This site on the Clonostachys ethyl tert-butyl ether degradation protein EthD posed a mixed chemical problem: a nanobody had to cover a helical patch where greasy and charged side chains sat together, along with a neighbouring strand. All structures and binding effects here were computed rather than measured, however plausible they seem.

Target: MATVTVIYPSGHKFDLDYYLNTHMPLVAREWGSAGLTGYEVVQFTEGGAYQIQAVLKWTSLDAWNKASKDVVLGDIPNFTTAPATLLTGEYKQAITL

Starting nanobody: QLQLVESGGGLVQAGGSLRLSCTASGRANHMGWFRQGPGKEREFVALINVKTGGTYYADSVKGRFTISRDNAKNTLYLQMNSLKSEDTAVYYCAALVFDLGSGEIYFYWGKGTRVTVSS

The predicted pose of the binder on its target:
Amino acid sequence: MATVTVIYPSGHKFDLDYYLNTHMPLVAREWGSAGLTGYEVVQFTEGGAYQIQAVLKWTSLDAWNKASKDVVLGDIPNFTTAPATLLTGEYKQAITL
Amino acid sequence: QLQLVESGGGLVQAGGSLRLSCTASGRANHMGWFRQGPGKEREFVALINVKTGGTYYADSVKGRFTISRDNAKNTLYLQMNSLKSEDTAVYYCAALVFDLGSGEIYFYWGKGTRVTVSS
């Protein structure tokens, strides 16, 4: 199991309502059959270098690599022009206490 | 570095038409147009998927503006019909790039071309 984390820097317009109510549902529809199993969105506290994070949970990095990105990329202008950083990784541990 | 050069801006009367062009020096995942009106933030206008030709429009321009691309010339067009005074802005060509090597998604910008719609 893998994650793809998307991080958006502070200091840019970011339409969070569109992101939560339109963009992320589009992501789920587009990638749900391709290996996306879940996602989390975090709005960071003010004053830091970053404002928004999405953690995308995937069945594997191979599934992420093979998935078409064009539809999701095409929707980005509707909520931000901020540059984004994507960090891919393997799930090592998740514990609920 | 991706370079973008816009042309075709000018003065046009309300209800008129204008076509903008943008020549790109390289490849992008999507190309499009943004605009910045007087005293306003830059806003999305239209985008085209370079590979598939799929198009996306801001609600304020749907039905009036058409984005298209000539793949052979690597040239992007914006056909603007039924122009209104609120369409007055500097129009920027943009390219959206997903760099798989660095894991970065970012925009390249042209210098802009001015469109003025007179009443």

Each design was built on and compared with the best so far, called the template. All swaps were in the binder.

## Design 1: Phe98Leu

Phe98 lay against the target's Trp64, Lys69, Leu73 and Leu86. Phe98Leu in the binder was expected to raise affinity, and this became the template. Leucine kept only Lys69 and Leu73, so the gain perhaps reflected an easier fit for a smaller hydrophobe.

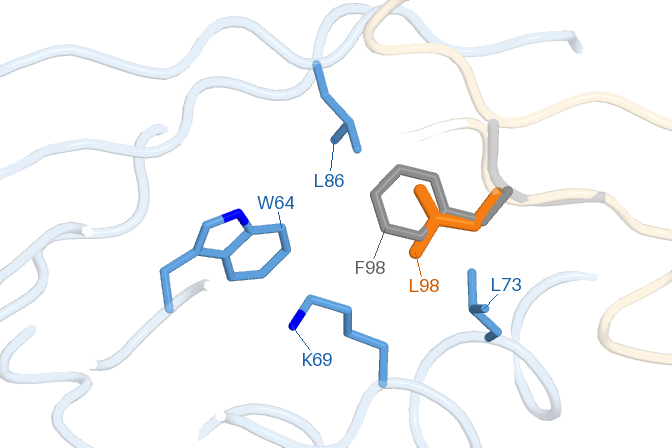
Phe98Leu with the old side chain gray, the new one orange, and target Trp64, Lys69, Leu73 and Leu86 blue. In every panel, a dashed line is a polar contact in that particular model; the discussion ignores those that don't recur across predictions.

## Design 2: Asn49Arg/Ile105Lys

Asn49 touched target Asp70, while Ile105 sat among target Leu73, Ile76, Ala84 and Leu86, pairing backbones with Ala84. In this variant, predicted recognition was far poorer. No reliable pose emerged. Burying lysine's charge among hydrophobes was a likely cost, though arginine may have contributed.

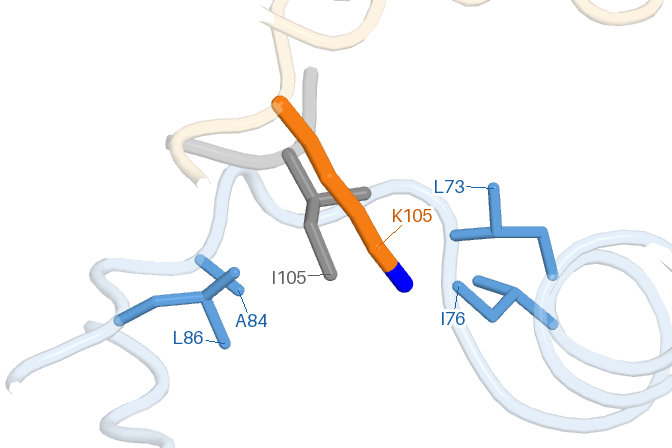
Ile105Lys laid onto the template's pose, beside target Leu73, Ile76, Ala84 and Leu86.

## Design 3: Glu104Asp

Glu104 only grazed target Ala84 and Leu86. In the screen, Glu104Asp was predicted to weaken binding. Aspartate hydrogen-bonded to Leu86's backbone, but binder Gly103 lost its backbone bond there, and binder Leu98 left target Leu73. The shorter acid may have competed with the strand pairing.

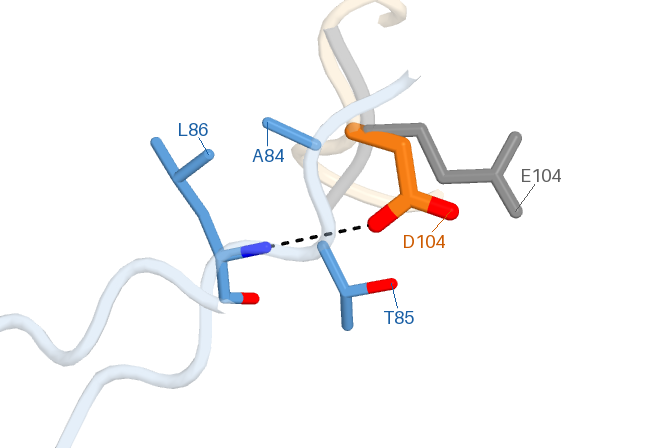
Glu104Asp near target Ala84, Thr85 and Leu86.

## Design 4: Met31Leu/Asn49Ser

Met31 had no lasting target contact, and Asn49 rested on target Asp70. The pair was expected to raise affinity and was carried forward. Ser49 and binder Thr52 both hydrogen-bonded to Asp70, while Leu31 stayed off the interface. Hydroxyls suit a carboxylate, but neither swap was tested alone.

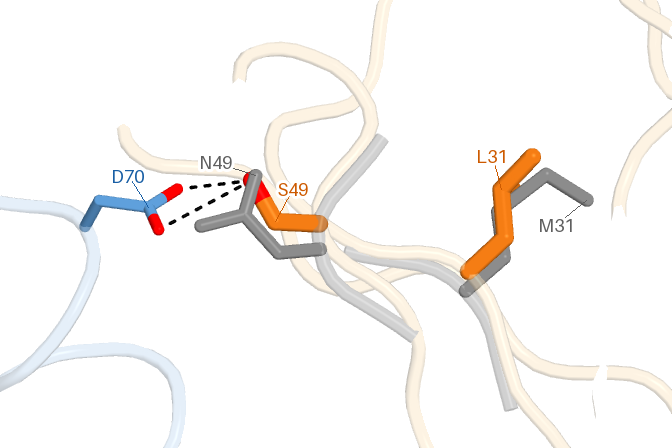
Asn49Ser and Met31Leu, with target Asp70.

## Design 5: Tyr106Trp/Phe107Trp

Tyr106 brushed target Pro83, and Phe107 covered target Ile76, Pro77 and Thr81. Modelled recognition was intact, and the template stayed. Trp106 settled on Pro83, while Trp107 kept Pro77 and Thr81 but lost Ile76, suggesting an even trade.

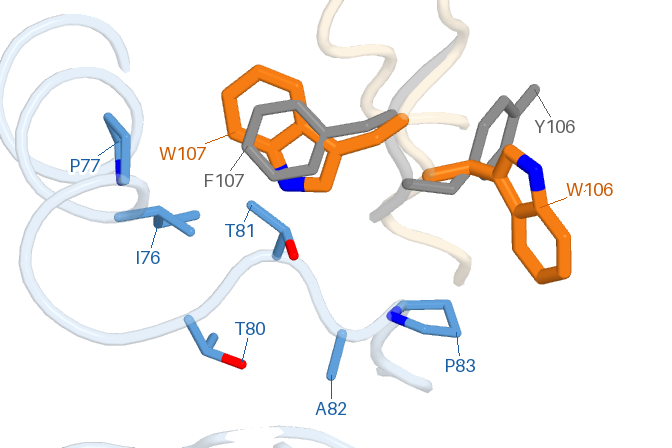
Tyr106Trp/Phe107Trp beside target Ile76, Pro77, Thr81 and Pro83.

## Design 6: Leu100Tyr/Phe107Pro

Leu100 skimmed target Trp64, while Phe107 lay over target Ile76, Pro77 and Thr81. These swaps were predicted to weaken binding severely. The complex could not be placed confidently. Proline removed both an aromatic face and a backbone NH, plausibly upsetting the loop.

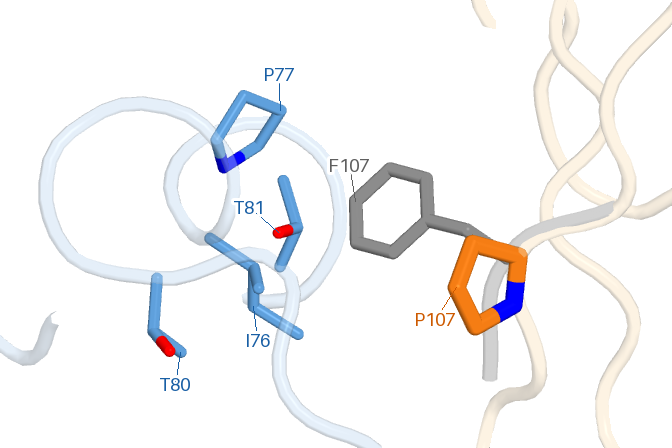
Phe107Pro laid onto the template's pose, near target Ile76, Pro77 and Thr81.

## Design 7: Leu96Ile/Ile105Leu

Both original residues touched target Leu73, with Ile105 also reaching Ile76 and Leu86. The swaps were expected to leave affinity intact and were not kept. Ile96 moved to target Pro77, and Leu105 retained Ile76 and the Ala84 backbone bond. Binder Leu98 picked up Leu86, so repacking apparently compensated.

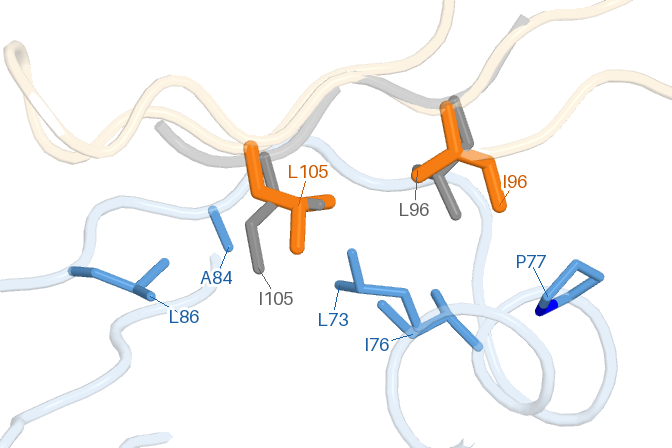
Leu96Ile/Ile105Leu among target Leu73, Ile76, Pro77, Ala84 and Leu86.

## Design 8: Leu98Pro

Leu98 contacted target Lys69 and Leu73. In the Leu98Pro variant, computed recognition was much poorer. Proline held only Leu73, which binder Asn29 and Ile105 no longer touched. Its rigid backbone probably disturbed packing beyond its own position.

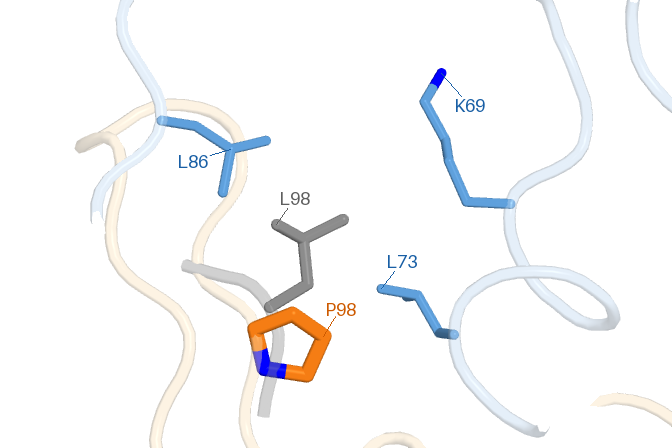
Leu98Pro with target Lys69, Leu73 and Leu86.

## Design 9: Leu47Met/Leu100Tyr

Leu47 lay on target Gly74 and Pro77, and Leu100 scarcely reached target Trp64. The pair was predicted to leave binding about unchanged, so the template stayed. Met47 lost Gly74, while Tyr100 leaned on target Trp64 and Lys69, hydrogen-bonding to the latter. Tolerance of Tyr100 here pointed to proline as the problem in design 6.

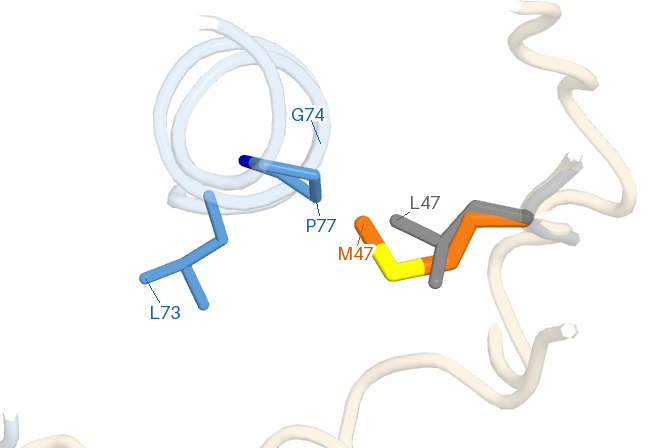
Leu47Met beside target Leu73, Gly74 and Pro77.

## Design 10: Asn29Arg/Phe107Tyr

Asn29 touched target Leu73, and Phe107 spanned target Ile76, Pro77 and Thr81. Together the swaps were expected to lower affinity. Arg29 formed a salt bridge with target Asp70, which lost its bond to binder Thr52. Tyr107 bonded to target Thr80's backbone but gave up Ile76 and Pro77. The new polar contacts seemingly did not repay those losses.

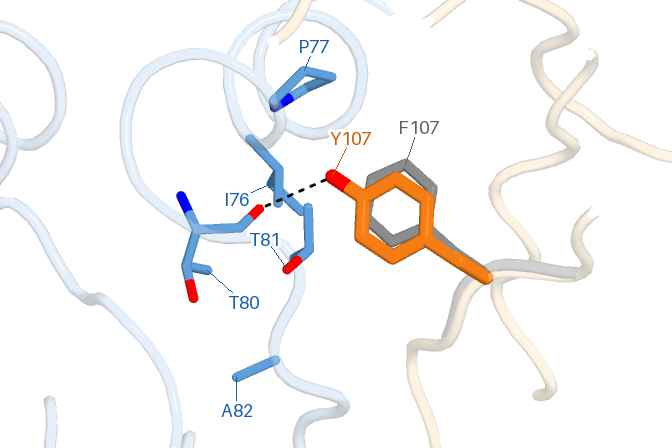
Phe107Tyr near target Ile76, Pro77, Thr80 and Thr81.

## Design 11: Thr52Lys

Thr52 hydrogen-bonded to target Asp70. In the Thr52Lys variant, predicted recognition was intact, and the swap was not kept. Lysine still touched Asp70 but bonded to target Ser68 instead, apparently a fair exchange.

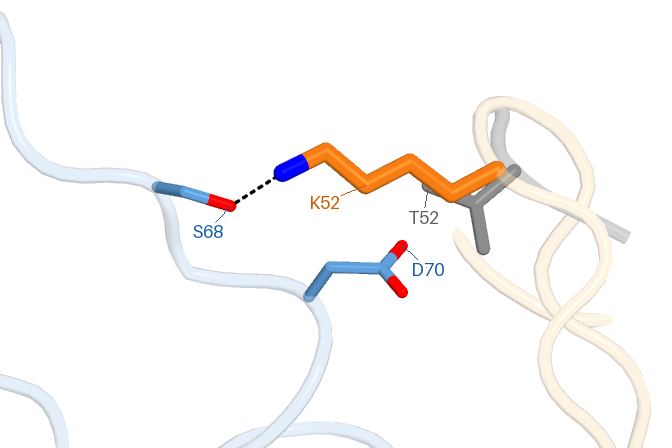
Thr52Lys with target Ser68 and Asp70.

## Design 12: Thr52Asn/Phe107Asn

Thr52 bonded to target Asp70, and Phe107 covered the patch around target Pro77. This pair was predicted to weaken binding greatly. No dependable pose was found. Since position 52 had tolerated lysine, replacing the ring at 107 with a small amide was the likelier cause.

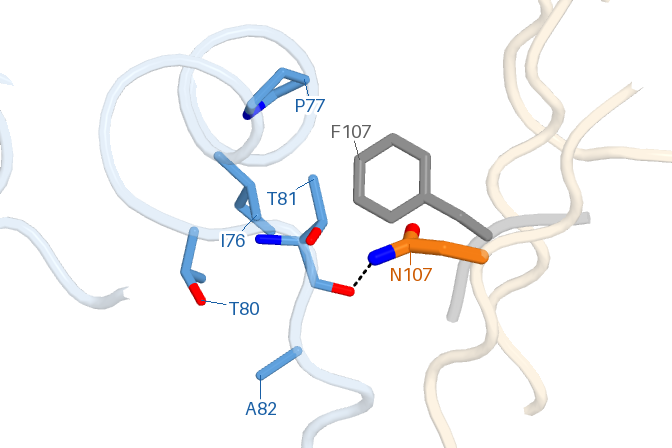
Phe107Asn beside target Ile76, Pro77 and Thr81.

## Design 13: Leu47Asp/Tyr56Phe

Leu47 and Tyr56 both rested on target Gly74, with Leu47 also on Pro77. The swaps were expected to lower affinity. Asp47 hardly reached either residue, whereas Phe56 kept Gly74 and added target Val71. A short acid facing nonpolar surface was the probable liability.

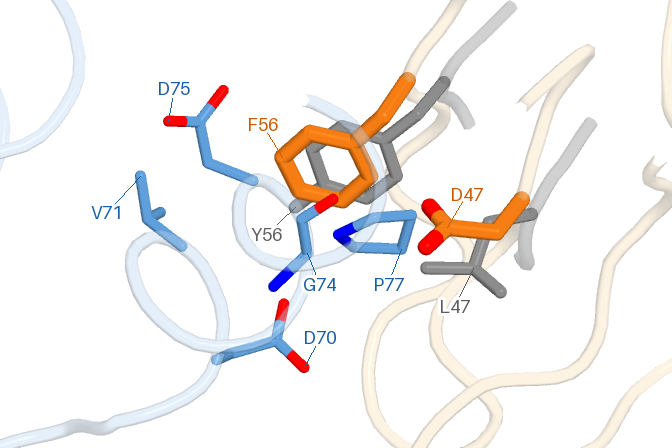
Leu47Asp/Tyr56Phe near target Val71, Gly74 and Pro77.

## Design 14: Tyr56Val

Tyr56 sat against target Gly74. With valine there, modelled recognition was intact, and the template stayed. Val56 only brushed target Gly74 and Asn78, suggesting that the ring had contributed little.

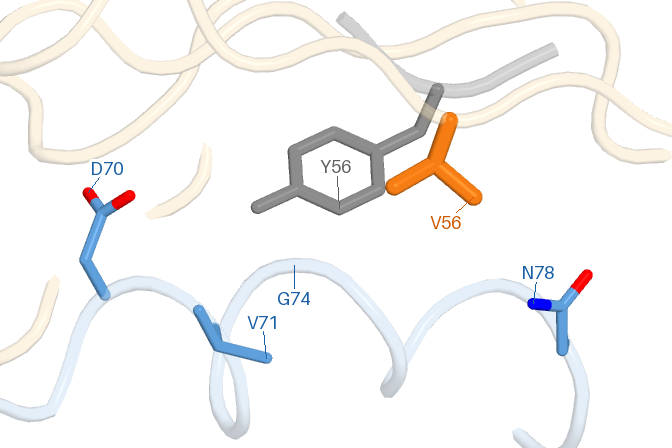
Tyr56Val with target Gly74 and Asn78.

## Design 15: Tyr56Arg/Tyr106Val

Tyr56 contacted target Gly74, and Tyr106 grazed target Pro83. The pair was predicted to strengthen binding, giving a new template. Arg56 bonded to Gly74's backbone and formed a salt bridge with target Asp75, although binder Thr52 lost its Asp70 bond. Val106 still only grazed Pro83. Charge pairing was a plausible explanation, but neither swap was isolated.

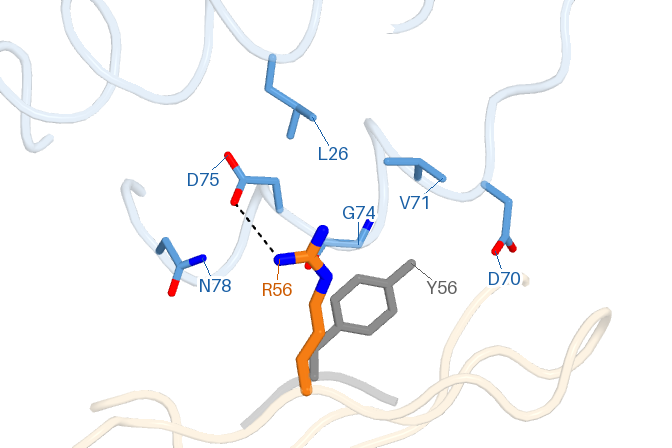
Tyr56Arg beside target Gly74 and Asp75.

## Design 16: His30Lys/Ser49His

His30 lay on target Asp70, Leu73 and Gly74, bonding to Asp70's backbone, and Ser49 also bonded to Asp70. These swaps were expected to lower affinity sharply. No trustworthy pose remained to explain why. Losing the ring at 30, crowding at 49, or both could have been responsible.

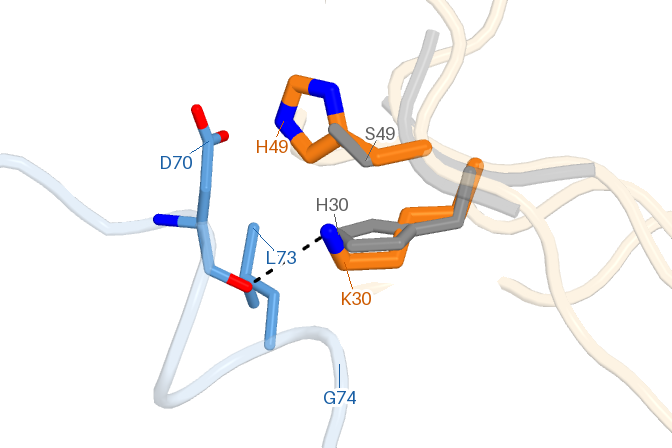
His30Lys/Ser49His near target Asp70, Leu73 and Gly74.

## Design 17: Arg56Tyr/Glu104Ile

Arg56 engaged target Gly74 and Asp75, while Glu104 skimmed target Ala84. In this variant, predicted recognition was intact, and the template stayed. Tyr56 lost the salt bridge, binder Thr52 regained its Asp70 bond, and Ile104 remained marginal. The bridge therefore looked replaceable, unless Ile104 masked its loss.

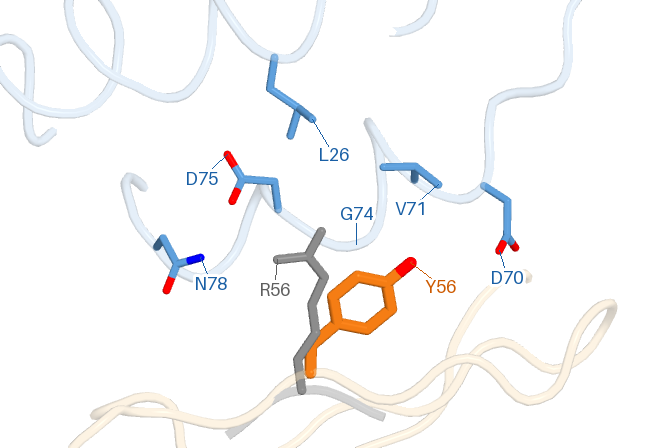
Arg56Tyr with target Asp70, Gly74 and Asp75.

## What the predictions favored

Design 15 ranked best, with far better predicted binding than the start. It carried Met31Leu/Asn49Ser/Tyr56Arg/Phe98Leu/Tyr106Val.

Final nanobody: QLQLVESGGGLVQAGGSLRLSCTASGRANHLGWFRQGPGKEREFVALISVKTGGTRYADSVKGRFTISRDNAKNTLYLQMNSLKSEDTAVYYCAALVLDLGSGEIVFYWGKGTRVTVSS

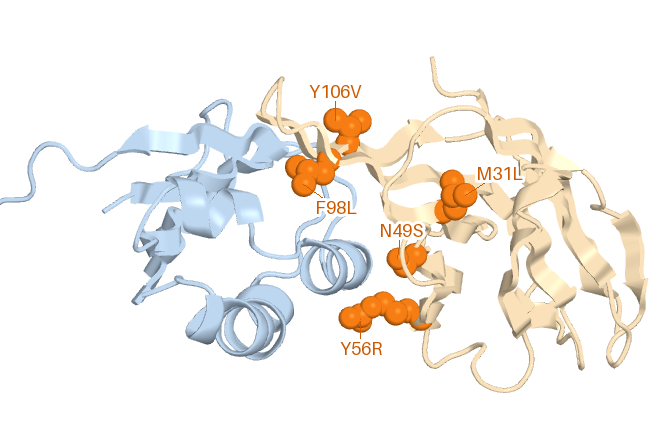
The final complex, with the target pale blue, the binder pale orange and side chains differing from the start as orange spheres.

The confidently modelled interface was mainly hydrophobic. The predictions favored aliphatic side chains at binder positions 96, 98 and 105 around target Leu73, with leucine preferred to phenylalanine at 98. Around target Pro77 and Thr81, they favored phenylalanine or tryptophan at 107 and leucine or methionine at 47, supported by the binder's unvaried Phe34, Phe44 and Trp109.

At the polar edges, they favored keeping the backbones of binder Gly103 and Ile105 paired with target Leu86 and Ala84, and placing binder His30 and a small hydroxyl at 49 against target Asp70. Arginine at 56 suited target Asp75 but seemed optional, and binder positions 52, 100 and 106 tolerated variety.

The predictions argued against proline at 98 and aspartate at 104. Less directly, through paired swaps, they also argued against charge at 47 or 105, bulk at 49, lysine at 30, and proline or polar groups at 107.